Designing a minibinder against a bacterial DUF6883 domain

How does a small helical protein grip a surface that mixes charge with grease? The target, a bacterial DUF6883 domain-containing protein, offers lysines and arginines alongside aromatic rings and exposed hydrophobic strand residues. A binder has to cover the nonpolar parts while finding partners for the polar groups it buries.

Target sequence: MKLPHADRLEIPKAKVVEYLLSSTHRAGRGKAGFFSAFGFQVSSWEALADALRQQARDNAVTLSEDTPFGTRYVIEGPLAASNGRQLQVRTVWFIDEGGQVPRFVTAYPLKRRMP

Starting binder, 94 residues: NPKDILFIKLYKIARPRALKVVRRALRKGISLEDAKREVSALVLDVIEKALKIVSGGEEVDENSPLGQEFDLMFHVLADPLEDEARKIYEKANQ

Predicted complex (target, then binder):
């Protein structure tokens, strides 16, 4: 199963700049070091956003789950960094109740090493 | 189911508090972006307190199933409340 409407994924700039790449965000401060080590920078945040969209398009949904507020979709697979390296990530997307377009929620590094 | 009940309960706790924060911020002339950060922090406080109760005070790995469930609850609740803050600010500027 692929993520519904994967051609229209919504990734707010703030989720990338102020959460994923921020060393000071209380909920996301552990993630900035991970993504920056693979060459992602705030100044070119669109590269991470594009990589997240591509990861979601290229990989199957590993979990879908209904909640009172909509449906969670979990996608695990490689994310391509601009420096030619790949990192294994779990991305989480959400379609709000009554909506159609998945919005980016969060991402986690996976413990497996990349070849 | 108990997870859904918790999710709804946390929303019912967070929403009225978030709206108070937003309206106070608007009255004080605080920027929309700073108001959204206050909403996010408030929601995170609610989520962290609930996680502490469920975990019995134990440290929870963010990559664990429990950590990921509460991380989802945080974002799913906070994002729409930040959007409500934007709508409140827009209406005030009309």
């Amino acid at each position: 199963m692929k993520l519904p409407h994967a051609d229209r994924l919504e990734i707010p700039k703030a989720k990338v700049v102020e959460y994923l790449l921020s060393s000071t965000h209380r909920a996301g401060r552990g993630k900035a070091g991970f993504f920056s080590a693979f060459g992602f920078q705030v100044s070119s945040w669109e590269a991470l956003a594009d990589a997240l969209r591509q990861q979601a398009r290229d990989n199957a949904v590993t979990l879908s789950e209904d909640t009172p507020f909509g449906t969670r979709y979990v996608i695990e697979g490689p994310l391509a960094a601009s420096n030619g390296r790949q990192l294994q990530v779990r991305t989480v997307w959400f379609i709000d109740e009554g909506g159609q377009v998945p919005r980016f929620v969060t991402a986690y590094p996976l413990k497996r090493r990349m070849p | 189911n108990p997870k859904d009940i918790l999710f709804i309960k946390l929303y019912k706790i967070a929403r009225p508090r978030a709206l108070k924060v937003v309206r106070r911020a608007l009255r004080k002339g605080i920027s929309l972006e700073d108001a959204k950060r206050e909403v996010s922090a408030l929601v995170l406080d609610v989520i962290e307190k609930a996680l502490k109760i469920v975990s019995g005070g134990e440290e929870v790995d963010e990559n664990s199933p429990l950590g990921q469930e509460f991380d989802l609850m945080f974002h799913v609740l906070a994002d729409p409340l930040e959007d409500e803050a934007r709508k409140i600010y827009e209406k005030a500027n009309q």

The binder's first helix lies against the target loop carrying P68 and F69. Its second helix faces the target's E18, R26 and A27, and its third crosses the target's strands and the helix bearing K15 and Y19. Each step mutates the baseline, the best binder so far. No experiment stands behind what follows: structures and binding outcomes alike are predictions.

1. Is binding to the target diminished in the D71E variant? Prediction: no, it is enhanced. In the binder's third helix, D71 hydrogen-bonds to and packs against the target's Y108. Glutamate keeps those contacts, adds hydrogen bonds to the target's Y19 and T106, packs against T106 and forms a salt bridge with K31. The extra methylene probably brings this cluster of donors within easier reach. D71E enters the baseline.

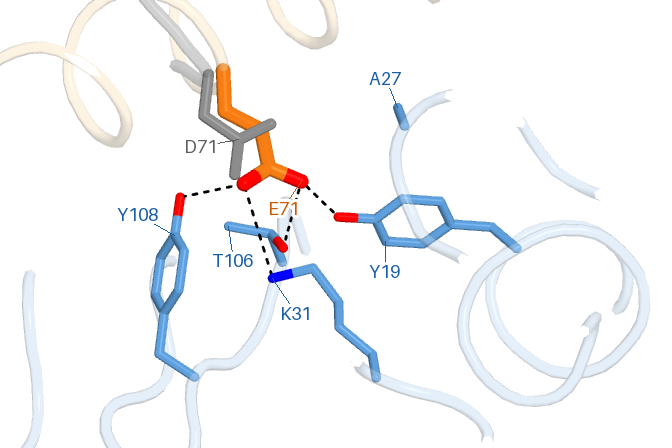
D71E, with the old side chain in gray, the new one in orange and the target's Y19, K31, T106 and Y108 in blue. Throughout, dashed lines are the polar contacts of just the one model drawn; the text counts only contacts that most of the models share.

2. Which way does affinity move with Y11P, N63Y and L77I together? Prediction: steeply downward. In the binder's loop, N63 only grazes the target, whereas tyrosine lies against the target's Y108, P109 and R112 and hydrogen-bonds to the P109 backbone. But I77 gives up leucine's contact with the target's F69, and the binder's D4 and I8 leave P68. Although P11 still touches F69, proline may distort the first helix. No single mutation can be blamed, and none is kept.

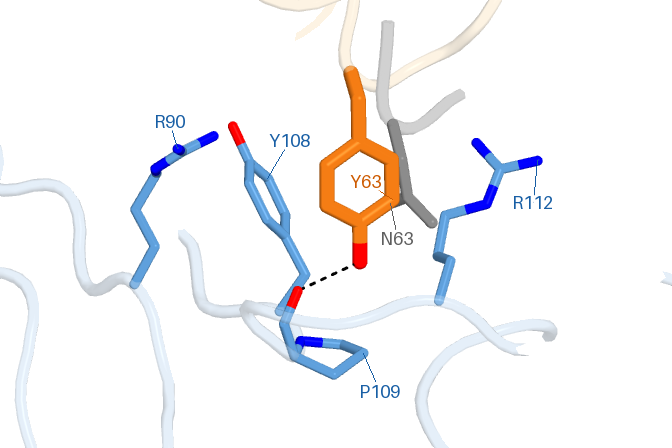
N63Y beside the target's Y108, P109 and R112.

3. Claim: the Y11I variant and the baseline bind about equally. True or false? Prediction: false, the variant binds far worse. The binder's Y11 rests against the target's F69, while isoleucine finds no lasting contact. The binder's I8 now meets F69, but V76 leaves it and F7 loses the target's T67 and P68. The long aromatic side chain seems to help seat the first helix on this loop.

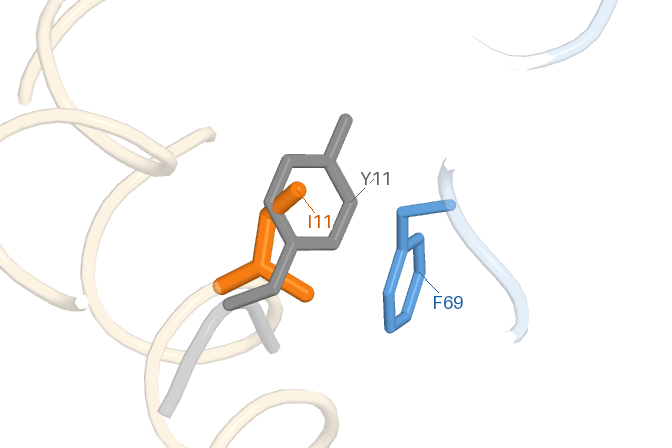
Y11I near the target's F69.

4. How does Q68I alter the interaction with the target? Prediction: it is diminished. The binder's Q68, in the third helix, packs against the target's Y108 and hydrogen-bonds to R90. Isoleucine preserves the packing but has no polar tip for the bond, and the binder's F74 also slips off the target's A27. A purely hydrocarbon side chain may suit this polar neighborhood poorly.

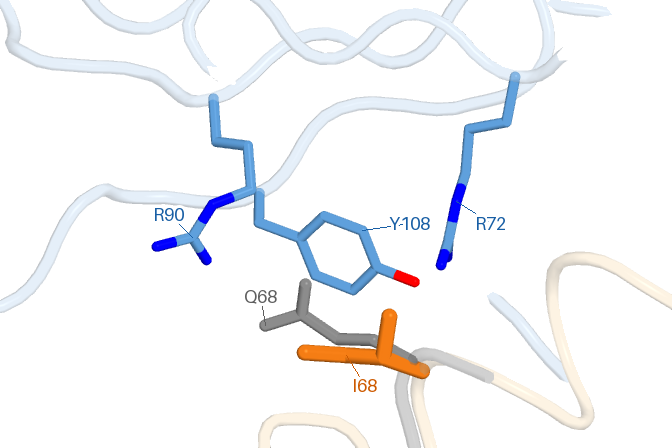
Q68I with the target's R72, R90 and Y108.

5. Is F7H deleterious to binding? Prediction: yes, severely. From the binder's first helix, F7 covers the target's T67, P68 and F69. Histidine retains only F69, and the binder's L77 loses its own contact with that ring. A smaller, more polar side chain is probably a poor cover for this largely nonpolar patch.

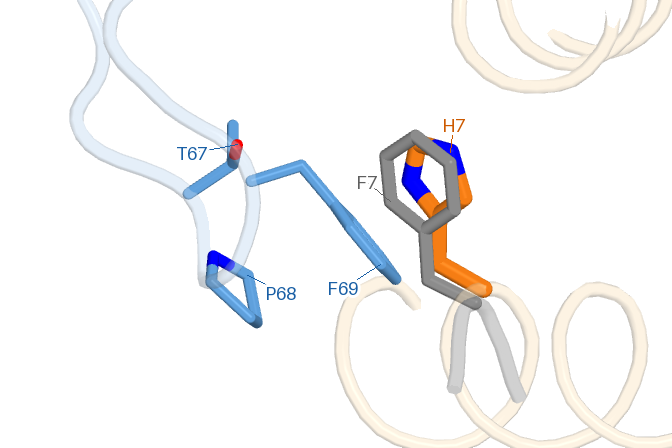
F7H at the target's T67, P68 and F69.

6. Following F7Y, how does the binder compare with the baseline? Prediction: it binds much worse. Tyrosine adds just a hydroxyl, yet it too keeps only the target's F69, and the binder's E71 loses its hydrogen bond to the target's Y108. Size alone cannot explain both this result and the last. The added polar group may be hard to accommodate where phenylalanine sits.

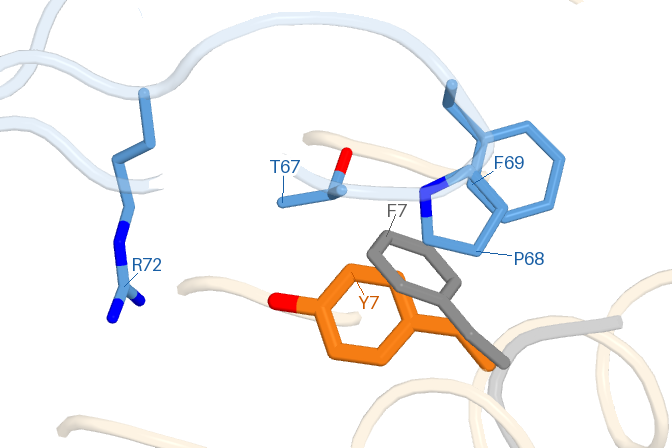
F7Y with the target's T67, P68, F69 and R72.

7. Is binding diminished with F7I, D45P and F74P combined? Prediction: yes, greatly. The mutations remove the binder's ring on the target's T67 to F69 stretch, its D45 salt bridge to R26, and its ring against H25 and A27. The variant cannot be placed reliably on the target, so its contacts are unknown. Proline lacks the backbone NH that a helix needs, so damage to the second and third helices is plausible. The baseline stands.

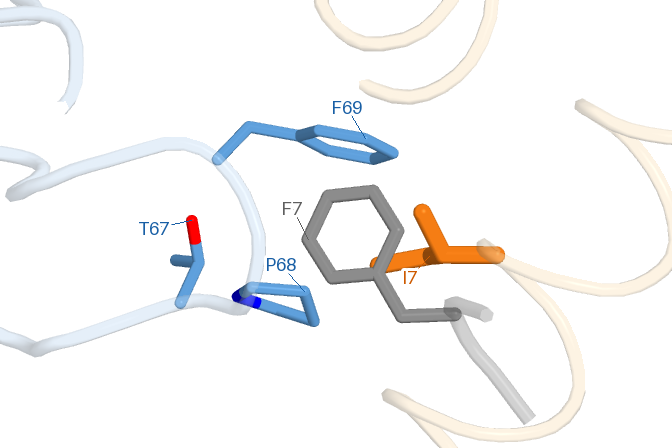
F7I and the target's T67, P68 and F69.

8. Where does affinity go with R37M, E48D and E71R? Prediction: sharply down. In the baseline, the binder's R37, E48 and E71 form salt bridges with the target's E18, R26 and K31, respectively. The mutations neutralize the first, shorten the second and reverse the charge of the third. No dependable binding arrangement emerges. Repulsion between the new arginine and the target's K31 is a reasonable suspect, but is not tested alone.

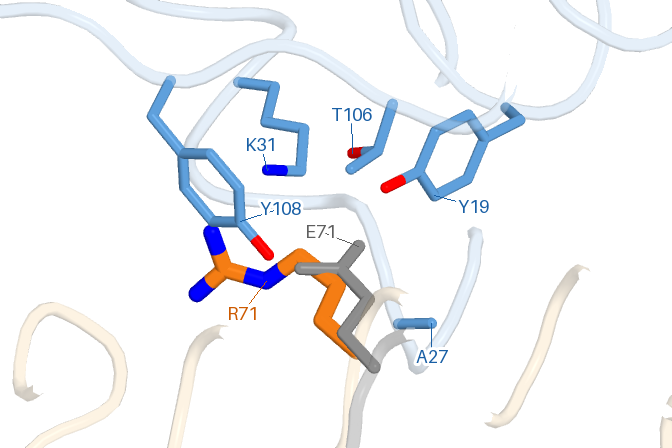
E71R, with the variant laid onto the earlier design's pose, near the target's Y19, K31, T106 and Y108.

9. Claim: V76L binds about as well as the baseline. True or false? Prediction: false, it binds far worse. The binder's V76, in the third helix, touches the target's F69 and F94. Leucine keeps F94 but trades F69 for V105, while the binder's D4 and F7 lose P68 and F7 also loses T67. The longer side chain may crowd this spot and displace the first helix.

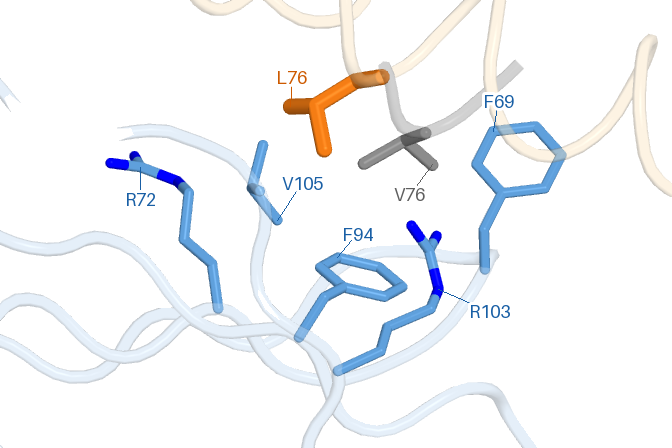
V76L among the target's F69, F94 and V105.

10. What do D4L, E71G and H75F together do to the interaction? Prediction: it is greatly diminished. In the baseline, the binder's D4 touches the target's P68, E71 holds its polar cluster, and H75 hydrogen-bonds to the target's K15 and Y19. Neither glycine nor phenylalanine can supply those side-chain bonds, and the model gives no trustworthy placement. Stripping polar partners from this region is a likely cause, though the separate effects are unknown.

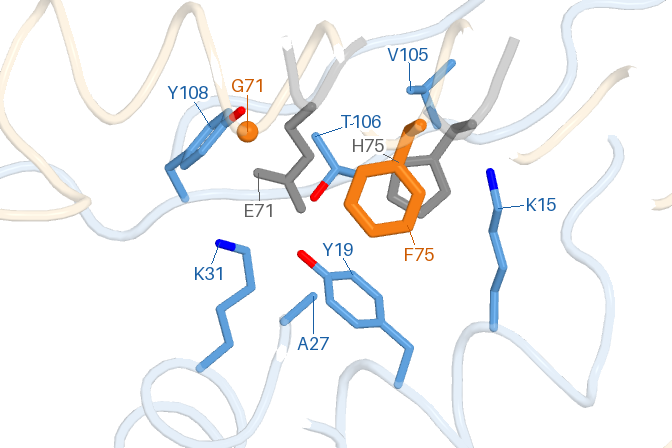
H75F and E71G with the target's K15, Y19, K31, T106 and Y108.

11. Is the combination of D4N, F7W and L44Q deleterious to binding? Prediction: yes. The binder's N4 still meets the target's P68, and W7 covers T67, P68 and F69 as phenylalanine does. In the second helix, L44 packs against the target's R26 and A27, but glutamine keeps only R26. That lost nonpolar contact may matter, although the other mutations could contribute. None is carried forward.

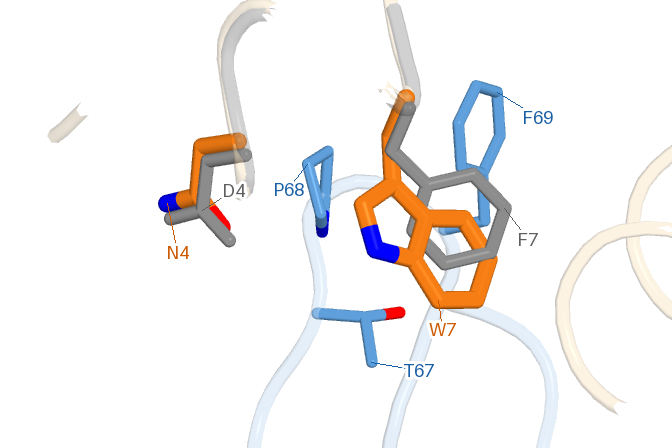
F7W and D4N beside the target's T67, P68 and F69.

12. With F7L, L44Q and D79E, how does the binder compare with the baseline? Prediction: it binds far worse. In the third helix, E79 preserves aspartate's salt bridges to the target's K15 and R103. The binder's Q44 again misses the target's A27, and L7 reaches F69 but neither T67 nor P68. The resemblance to steps 5 and 6 points toward position 7, without proving it.

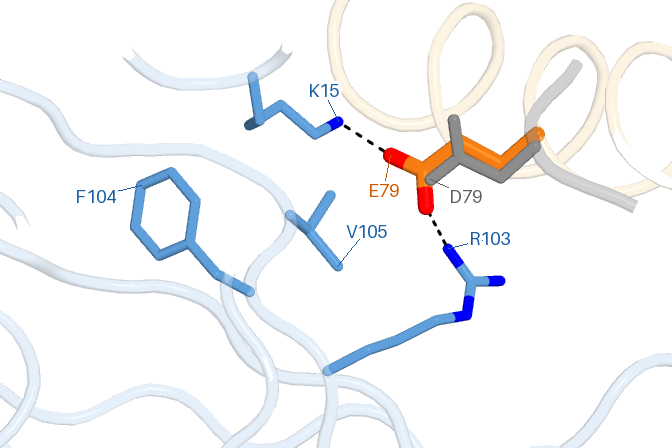
D79E with the target's K15, R103, F104 and V105.

13. Is binding diminished in the F74T variant? Prediction: yes, it is. The binder's F74 leans from the third helix against the target's H25 and A27, whereas threonine makes no persistent contact. Next door, the binder's H75 exchanges its hydrogen bond to the target's Y19 for one to the V105 backbone. Threonine is probably too short to reach the loop, and may let its neighbor shift.

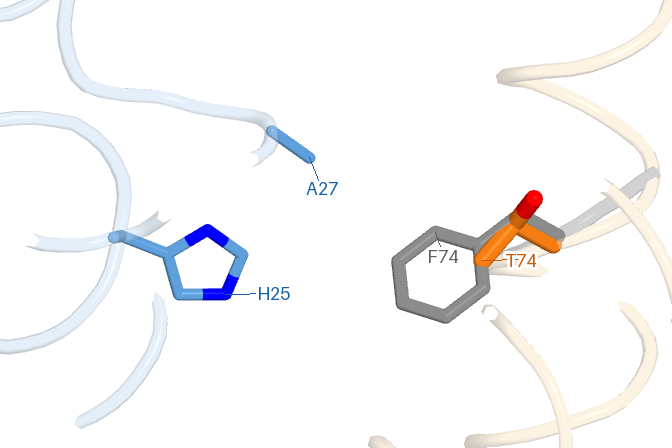
F74T near the target's H25 and A27.

14. Which way does affinity move with I8V, N63Y and L72F? Prediction: upward. The binder's L72 touches only the target's R72, while phenylalanine spreads across T67, R72, V92 and F94. The binder's Y63 settles against the target's Y108 and P109, and V8 keeps isoleucine's contact with P68. Elsewhere, the binder's E71 gains packing on Y19, though F7 leaves P68 and F74 leaves A27. Broader aromatic coverage probably helps, but the credit belongs to the set, and all three mutations enter the baseline.

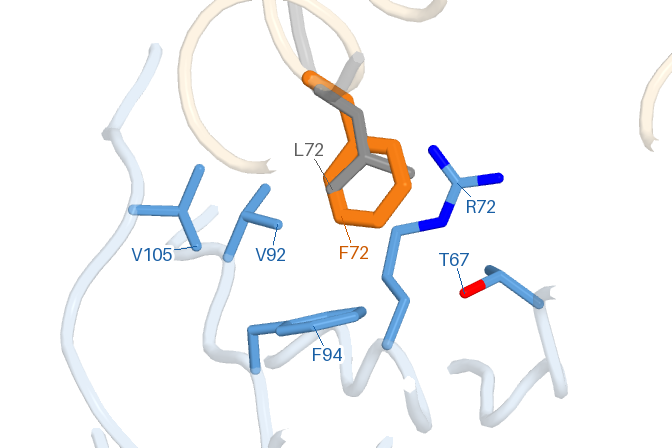
L72F among the target's T67, R72, V92 and F94.

15. Claim: a variant with F7W, E71D and E84I binds about as well as the new baseline. True or false? Prediction: false, it binds much worse. The binder's W7 keeps the target's T67 and F69, and position 84 has no stable target contact before or after. D71 manages glutamate's hydrogen bonds and salt bridge here, but no longer packs against the target's Y19 and T106. The binder's F72 also trades T67 for V105. Looser packing may contribute, yet the contacts do not fully explain so large a drop.

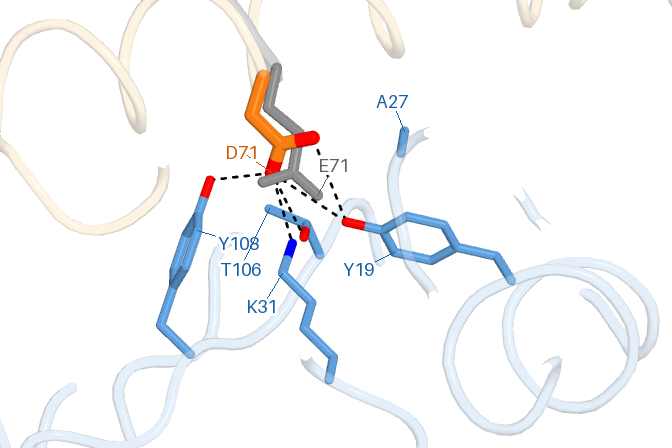
E71D with the target's Y19, K31, T106 and Y108.

16. How does E69Q alter the interaction? Prediction: it leaves it essentially unchanged. The binder's E69, in the third helix, forms a salt bridge with the target's R72, while neutral glutamine merely brushes R72 and E65. Perhaps the attraction to R72 is offset by the acidic E65 nearby, so losing the charge costs little. The baseline keeps glutamate.

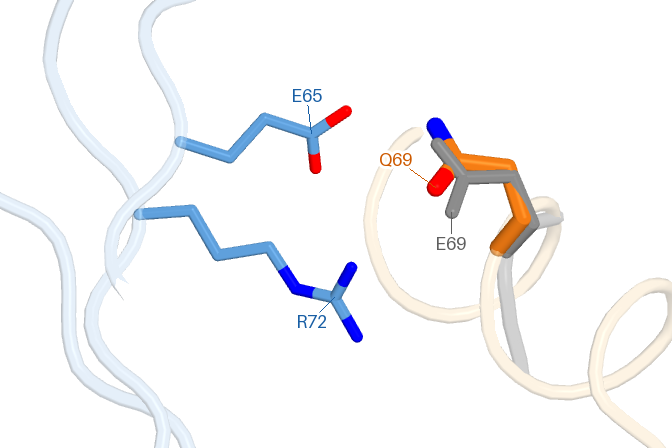
E69Q beside the target's E65 and R72.

17. Is Q68R deleterious to binding? Prediction: no, it is about neutral. Arginine gives up glutamine's hydrogen bond to the target's R90 and brings a like charge close to it. It still packs against the target's Y108 and now hydrogen-bonds to it, while the binder's E71 loses contact there. Taken with step 4, this suggests that a hydrogen-bonding side chain matters more than the particular bond to R90. The baseline keeps glutamine.

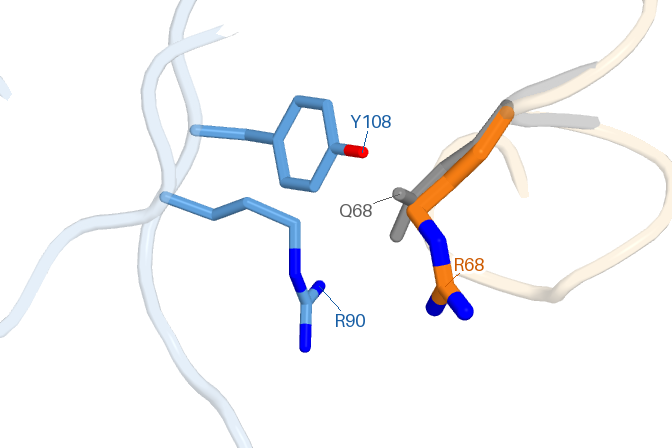
Q68R with the target's R90 and Y108.

The best design is the one from step 14. It carries I8V, N63Y, D71E and L72F, and is predicted to bind far better than the starting binder, with a confidently modelled interface.

Final binder: NPKDILFVKLYKIARPRALKVVRRALRKGISLEDAKREVSALVLDVIEKALKIVSGGEEVDEYSPLGQEFEFMFHVLADPLEDEARKIYEKANQ

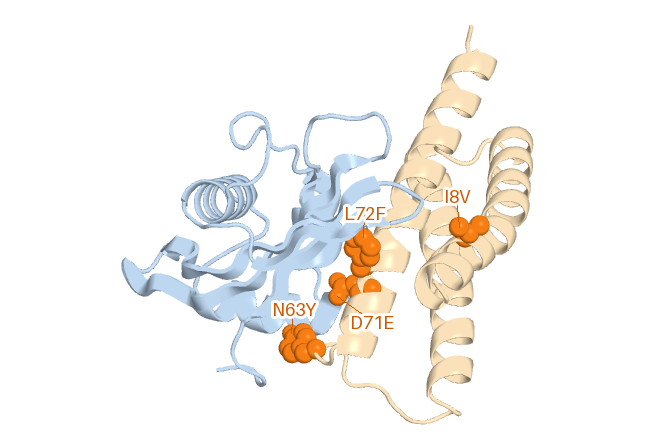
The final complex, with the target in pale blue, the binder in pale orange and the side chains that differ from the start as orange spheres.

So what does this target want? Around its F69, the predictions favor a closely fitted hydrophobic group from the binder: phenylalanine at 7, tyrosine at 11 and a compact valine at 76, with L77 alongside. They also favor aromatic rings at binder positions 72, over the target's V92 and F94, and 63, against Y108 and P109, though that gain comes jointly with I8V. Phenylalanine is preferred to threonine at binder position 74, even though it has no steady contact in the final model.

On the polar side, the predictions favor glutamate at binder position 71, facing the target's Y19, K31, T106 and Y108, and a hydrogen-bonding side chain at 68. Position 69 can do without its charge. The best design also retains H75 and D79 by the target's K15, R37 opposite E18, and L44, D45 and E48 around R26, although none of these is tested alone.

The predictions disfavor polar rings at binder position 7, isoleucine at 11 or 68, and leucine at 76. With less certainty, because those mutations come in groups, they also argue against prolines in the helices and against removing or reversing the negative charge at 71.